Q: The target is the S4 RNA-binding domain of ribosomal protein uS4 from Campylobacter jejuni subsp. doylei.

Target sequence: QRLDNVVYRMGFATTRRFARQLVTHGHVLVNGKRVDIPSFRVEAGAKIEIIEKSKNNPQITRAIEL

Starting nanobody: QVQLVESGGGVVQPGRSLRLSCAASGFTFIDSFMGWYRQAPGKQRELVASILIRYSIKYYADSVKGRFTISRDNSKNTMYLQMNSLKPEDTAVYYCAKSVRGRGFRRPDVWGQGTQVTVSS

Structure prediction before any mutation:
Amino acid sequence: QRLDNVVYRMGFATTRRFARQLVTHGHVLVNGKRVDIPSFRVEAGAKIEIIEKSKNNPQITRAIEL
Amino acid sequence: QVQLVESGGGVVQPGRSLRLSCAASGFTFIDSFMGWYRQAPGKQRELVASILIRYSIKYYADSVKGRFTISRDNSKNTMYLQMNSLKPEDTAVYYCAKSVRGRGFRRPDVWGQGTQVTVSS
């Protein structure tokens, strides 16, 4: 399960392209650790978070609120 | 027919715990993106926690991190929300929800009827 697909499927980004961008720009935590590799394989049971500073991005905020 | 049925709500004192259950039927549970939402009086419905069922990959809203745990039992087609250290601000109707056909969980298509959780001294 690619991290960028997980970010997209969980609704943090409205497009797959933006989900990949969120990951590559370092906005995503997996189990509390920043991971910036879109192809990172997310393990079963993982917790996904978006970094605090990234929550001010209007595209991220809009996706979360929808 | 797709159904989501919540149970486990009630009235409890601050600091206590409740466990909500969401029994699912009429769809392939393991392939689902599901979550818990809540709506307090006069407020908009907000996401509390979500889970990619197959892999148990989870998200929590900041307001509940460390206090709430989302989980599921694939053999019972049931999703759970364990709510610990409850606060008065957790008072709301809690809904389980799912996304249809592999869409992201951002916009659920199917909702349960809701279960009331009241945290009051």

A: Every structure and binding outcome here is computed, with no measurement behind it.

Q: Numbering each chain sequentially, what does I57M in the binder's CDR2 do?

A: Predicted binding is much weaker. I57 rests against the target's hydrophobic V6, V42 and I48, whereas the mutant has no reliable bound position. Methionine is also nonpolar, but may be too flexible here.

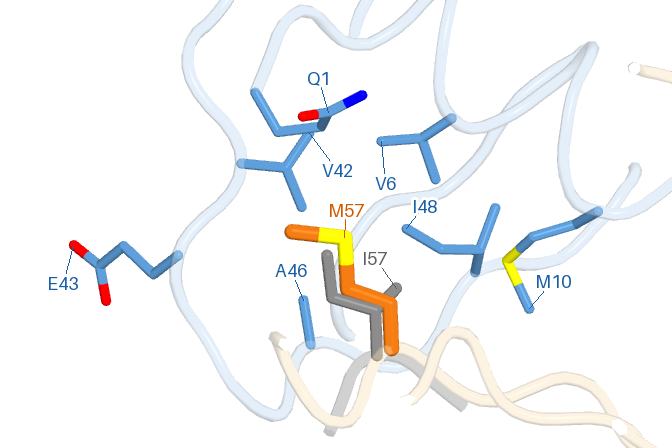
I57M near target V6, V42 and I48, with the old side chain gray, the new one orange and target residues blue. Only one of the repeated predictions is pictured each time, with dashes for its possible hydrogen bonds; only those that persist from model to model count as bonds in the text.

Q: And S56T, next door?

A: This mutant is far less likely to bind, by the model. S56 only grazes target G45 and A46, and with threonine no convincing complex forms. There may be little room for the added methyl group.

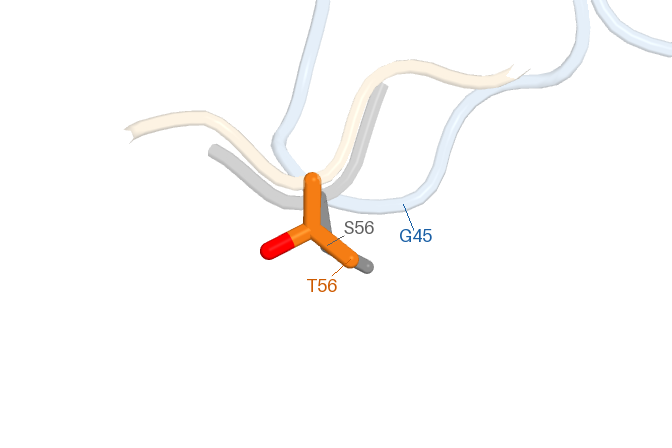
S56T beside target G45.

Q: What about F105Y in CDR3?

A: Predicted binding is stronger, and this becomes the parent sequence. F105 brushes target R9 and G11, while tyrosine, with its extra hydroxyl, has no consistent partner. Binder R106 also loses its packing against target G11, so the contacts don't explain the gain.

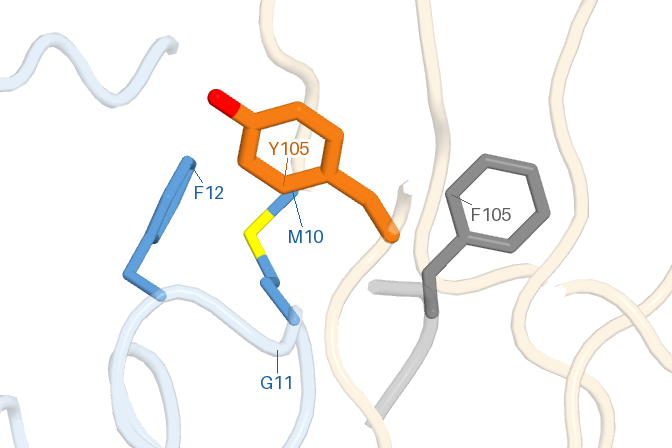
F105Y near target M10, G11 and F12, with the old binder overlaid on the new pose.

Q: How does I57A fare?

A: By the model, it is much less likely to bind. The binder can no longer be placed with confidence, probably because alanine is too short to cover target V6, V42 and I48 as isoleucine does.

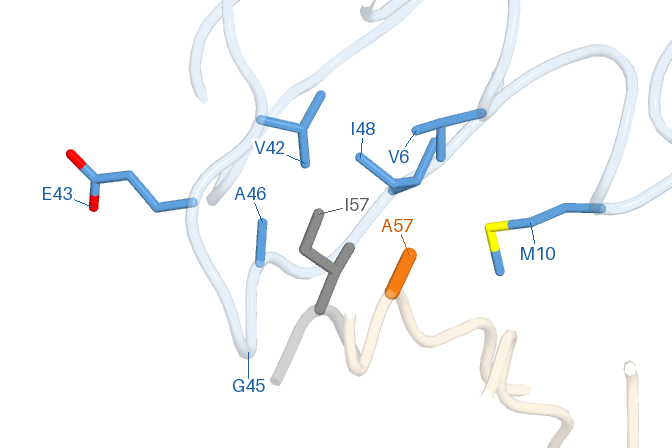
I57A facing target V6, V42 and I48.

Q: What happens with L52G in CDR2?

A: Predicted binding becomes far weaker. L52 lies against target R9 and M10, and the glycine mutant finds no dependable pose. Losing that packing, loosening the backbone, or both could be responsible.

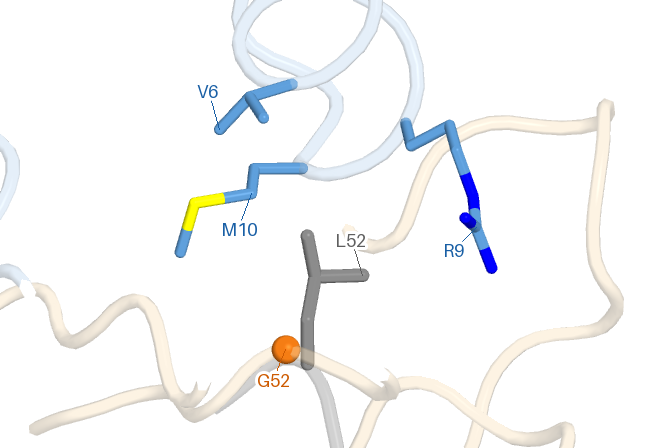
L52G near target V6, R9 and M10, with the mutant overlaid on the earlier pose.

Q: Back in CDR3, what does Y105T do?

A: Predicted binding is about the same, and the parent sequence keeps tyrosine. Neither residue holds a steady contact with the target, suggesting that a ring is not essential here in this sequence.

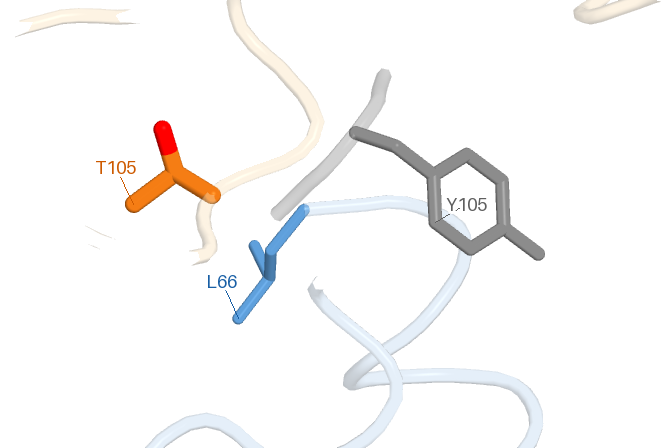
Y105T and target L66, with the old binder superimposed on the new pose.

Q: And I57W?

A: It is about as likely to bind, by the model, so I57 stays. Tryptophan keeps the contacts with target V6 and V42, trades I48 for Q1 and M10, and hydrogen-bonds to the E43 backbone. Binder L52 loses target M10, while binder R106 gains a hydrogen bond to the target's R9 backbone. A broad, rigid ring may cover this patch in a way methionine and alanine cannot.

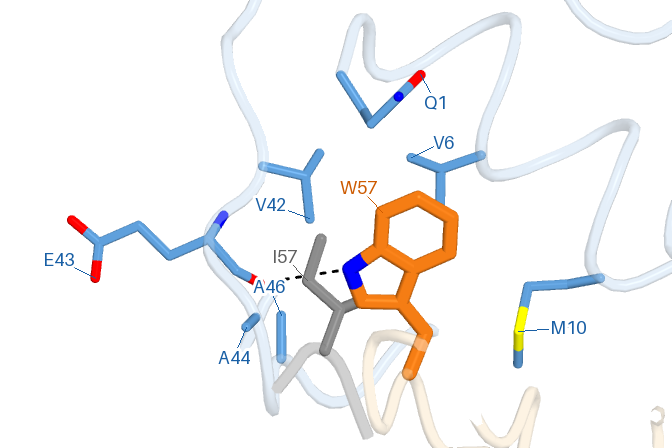
I57W among target Q1, V6, M10, V42 and E43.

Q: What if S56L is combined with G102L in CDR3?

A: Predicted binding is much weaker. In the parent sequence, S56 lightly touches target G45 and A46, and G102 skims target Y8; the mutant has no trustworthy pose. Crowding at 56 would fit the threonine result, but either change could be at fault.

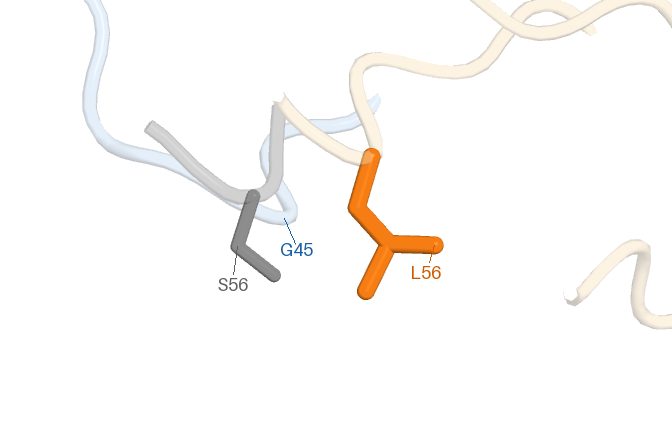
S56L beside target G45.

Q: How about Y55E in CDR2?

A: The model makes this mutant more likely to bind, and it becomes the parent sequence. Glutamate keeps tyrosine's backbone hydrogen bond with target G45, and adds a hydrogen bond to target Q1 and a salt bridge with target R9. Pairing with that positive charge plausibly explains the gain. Binder Y105 also settles against target G11.

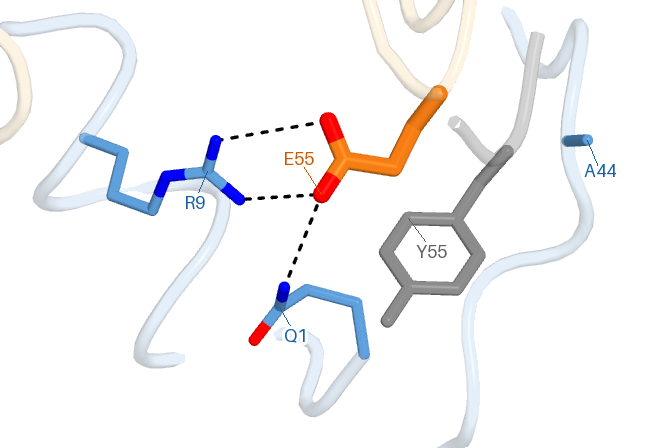
Y55E with target Q1, R9 and A44.

Q: What does Y105P do in that sequence?

A: It weakens predicted binding. Y105 by now lies against target G11, T14 and L66, and proline retains only T14. Binder K65 also comes near the like charge of target K55. Since threonine is tolerated in an earlier parent sequence, proline's backbone restriction may matter alongside the lost packing.

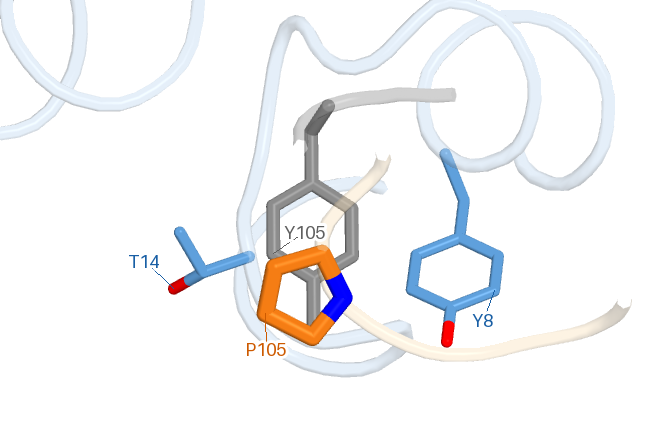
Y105P near target Y8 and T14, with the old binder overlaid on the new pose.

Q: And F33D in CDR1?

A: This one is less likely to bind, by the model. F33 leans on target M10, while aspartate instead contacts target R9 and forms a salt bridge with it. Binder Y37, L52 and I57 pick up target L66, V6 and M10 respectively, and binder Y105 loses target G11. Nonpolar cover from position 33 may be worth more than a second acidic partner for R9.

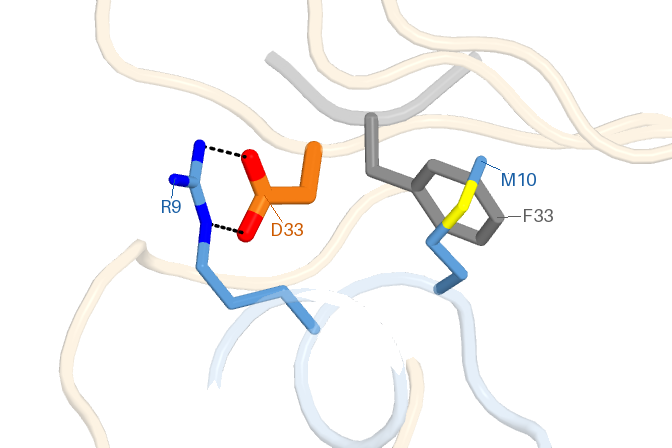
F33D next to target R9 and M10.

Q: What comes of S56G?

A: Predicted binding is stronger, so the change enters the parent sequence. Serine's backbone hydrogen bond with target G45 gives way to light contact with G45 and A46, and binder K58 now bonds to the G45 backbone. Binder Y105 loses its packing against target G11 and T14. Together with the threonine mutant, this suggests a tight spot that suits small residues.

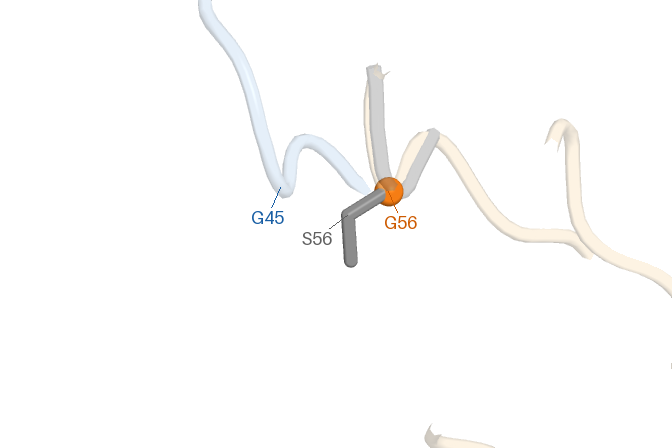
S56G beside target G45.

Q: What about reversing that with G56S, together with R103G in CDR3?

A: The pair is more likely to bind, by the model, and both changes are carried forward. S56 regains its backbone hydrogen bond with target G45 as binder K58 loses its own. R103 has no lasting contact, whereas G103 just reaches target G11. Binder Y105 gains packing against G11 and a backbone hydrogen bond with target M10, and binder Y37 meets target I64.

Only R103G separates this mutant from the earlier parent sequence made by Y55E, so the advance over that one points to G103. Glycine may let CDR3 lie closer to the target.

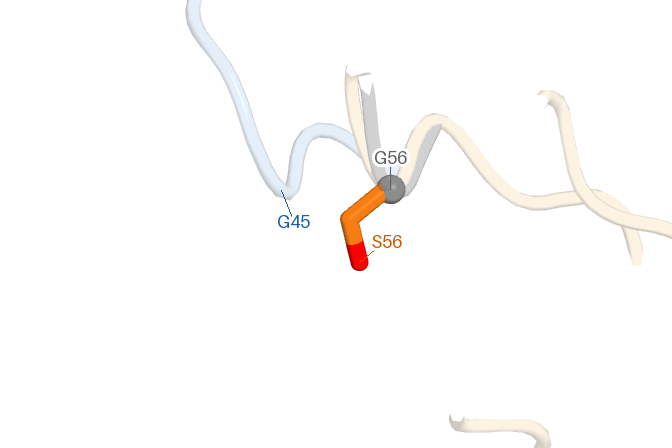
G56S beside target G45.

Q: How does I57D compare?

A: Predicted binding is far weaker. Isoleucine's packing against target V6, V42 and I48 gives way to an uncertain pose, consistent with the cost of burying a charge among hydrophobic side chains.

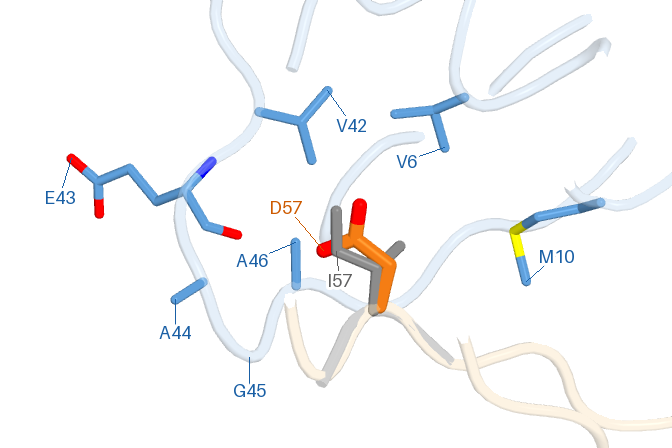
I57D near target V6, M10 and V42, with the mutant superimposed on the earlier pose.

Q: And P108N in CDR3?

A: By the model, binding is less likely. P108 sits against target I64, while asparagine only skims target L66. Binder Y105 also loses its backbone bond with target M10 and its packing against G11 and F12. Proline may both supply a nonpolar surface and hold the loop in shape.

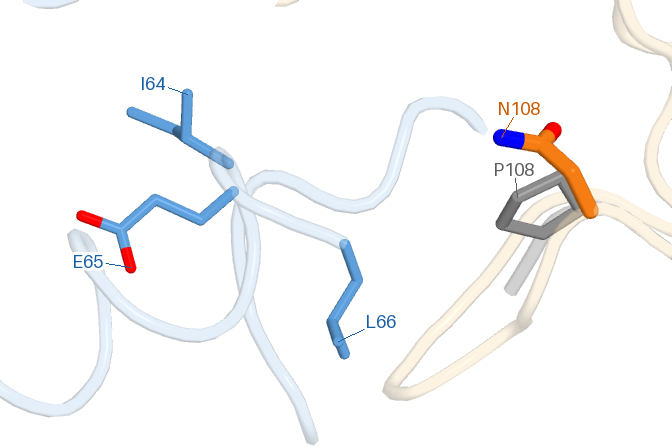
P108N with target I64, E65 and L66.

Q: What does G102P do?

A: Predicted binding is weaker. A glancing contact with target Y8 shifts to R9. Binder G103 gains a backbone hydrogen bond with target R9, and binder Y105 reaches target T14. However, Y105 loses its bond with target M10 and its contact with F12, and binder R106 loses its bond to the target's G11 backbone. Proline may force a less suitable loop shape.

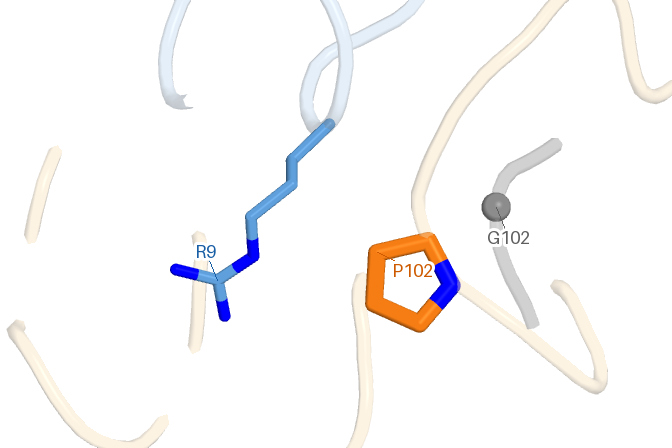
G102P near target R9.

Q: Which sequence is best overall?

A: It is the one carrying Y55E, R103G and F105Y. Its predicted binding is much stronger than the starting nanobody's, and its interface is modelled with confidence.

Final sequence: QVQLVESGGGVVQPGRSLRLSCAASGFTFIDSFMGWYRQAPGKQRELVASILIRESIKYYADSVKGRFTISRDNSKNTMYLQMNSLKPEDTAVYYCAKSVRGGGYRRPDVWGQGTQVTVSS

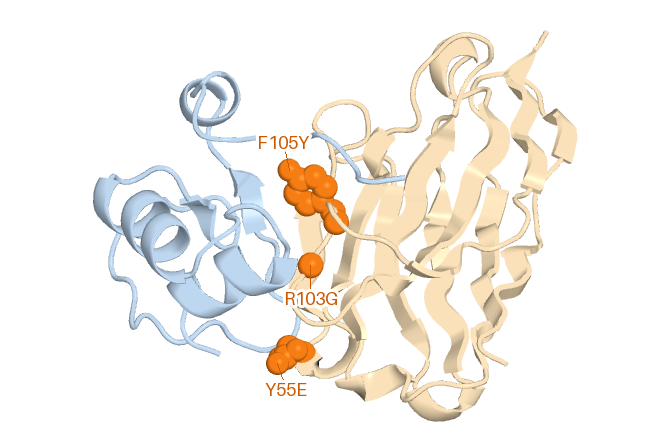
The whole final complex, with the target pale blue, the binder pale orange and the side chains that differ from the start as orange spheres.

Q: What does this target want from a binder?

A: The predictions favor a CDR2 that pairs backbone to backbone with target G45, A46 and I48, through binder positions 55, 56 and 58. They favor glutamate at 55 for target R9, serine or glycine at 56, and isoleucine or tryptophan at 57 over target V6 and V42. Binder F33 and L52 supply hydrophobic cover for target M10.

In CDR3, they favor glycines at 102 and 103, tyrosine at 105 along target M10, G11 and F12, and proline at 108 against target I64. Binder D62, K65 and R107 form modelled salt bridges with target K55, E49 and E65 respectively, though no mutant tests them.

The predictions weigh most heavily against methionine, alanine or aspartate at binder position 57, threonine at 56, glycine at 52, and leucines at 56 and 102 together. They also disfavor proline at 102 or 105, asparagine at 108, and aspartate at 33, despite the salt bridge it adds.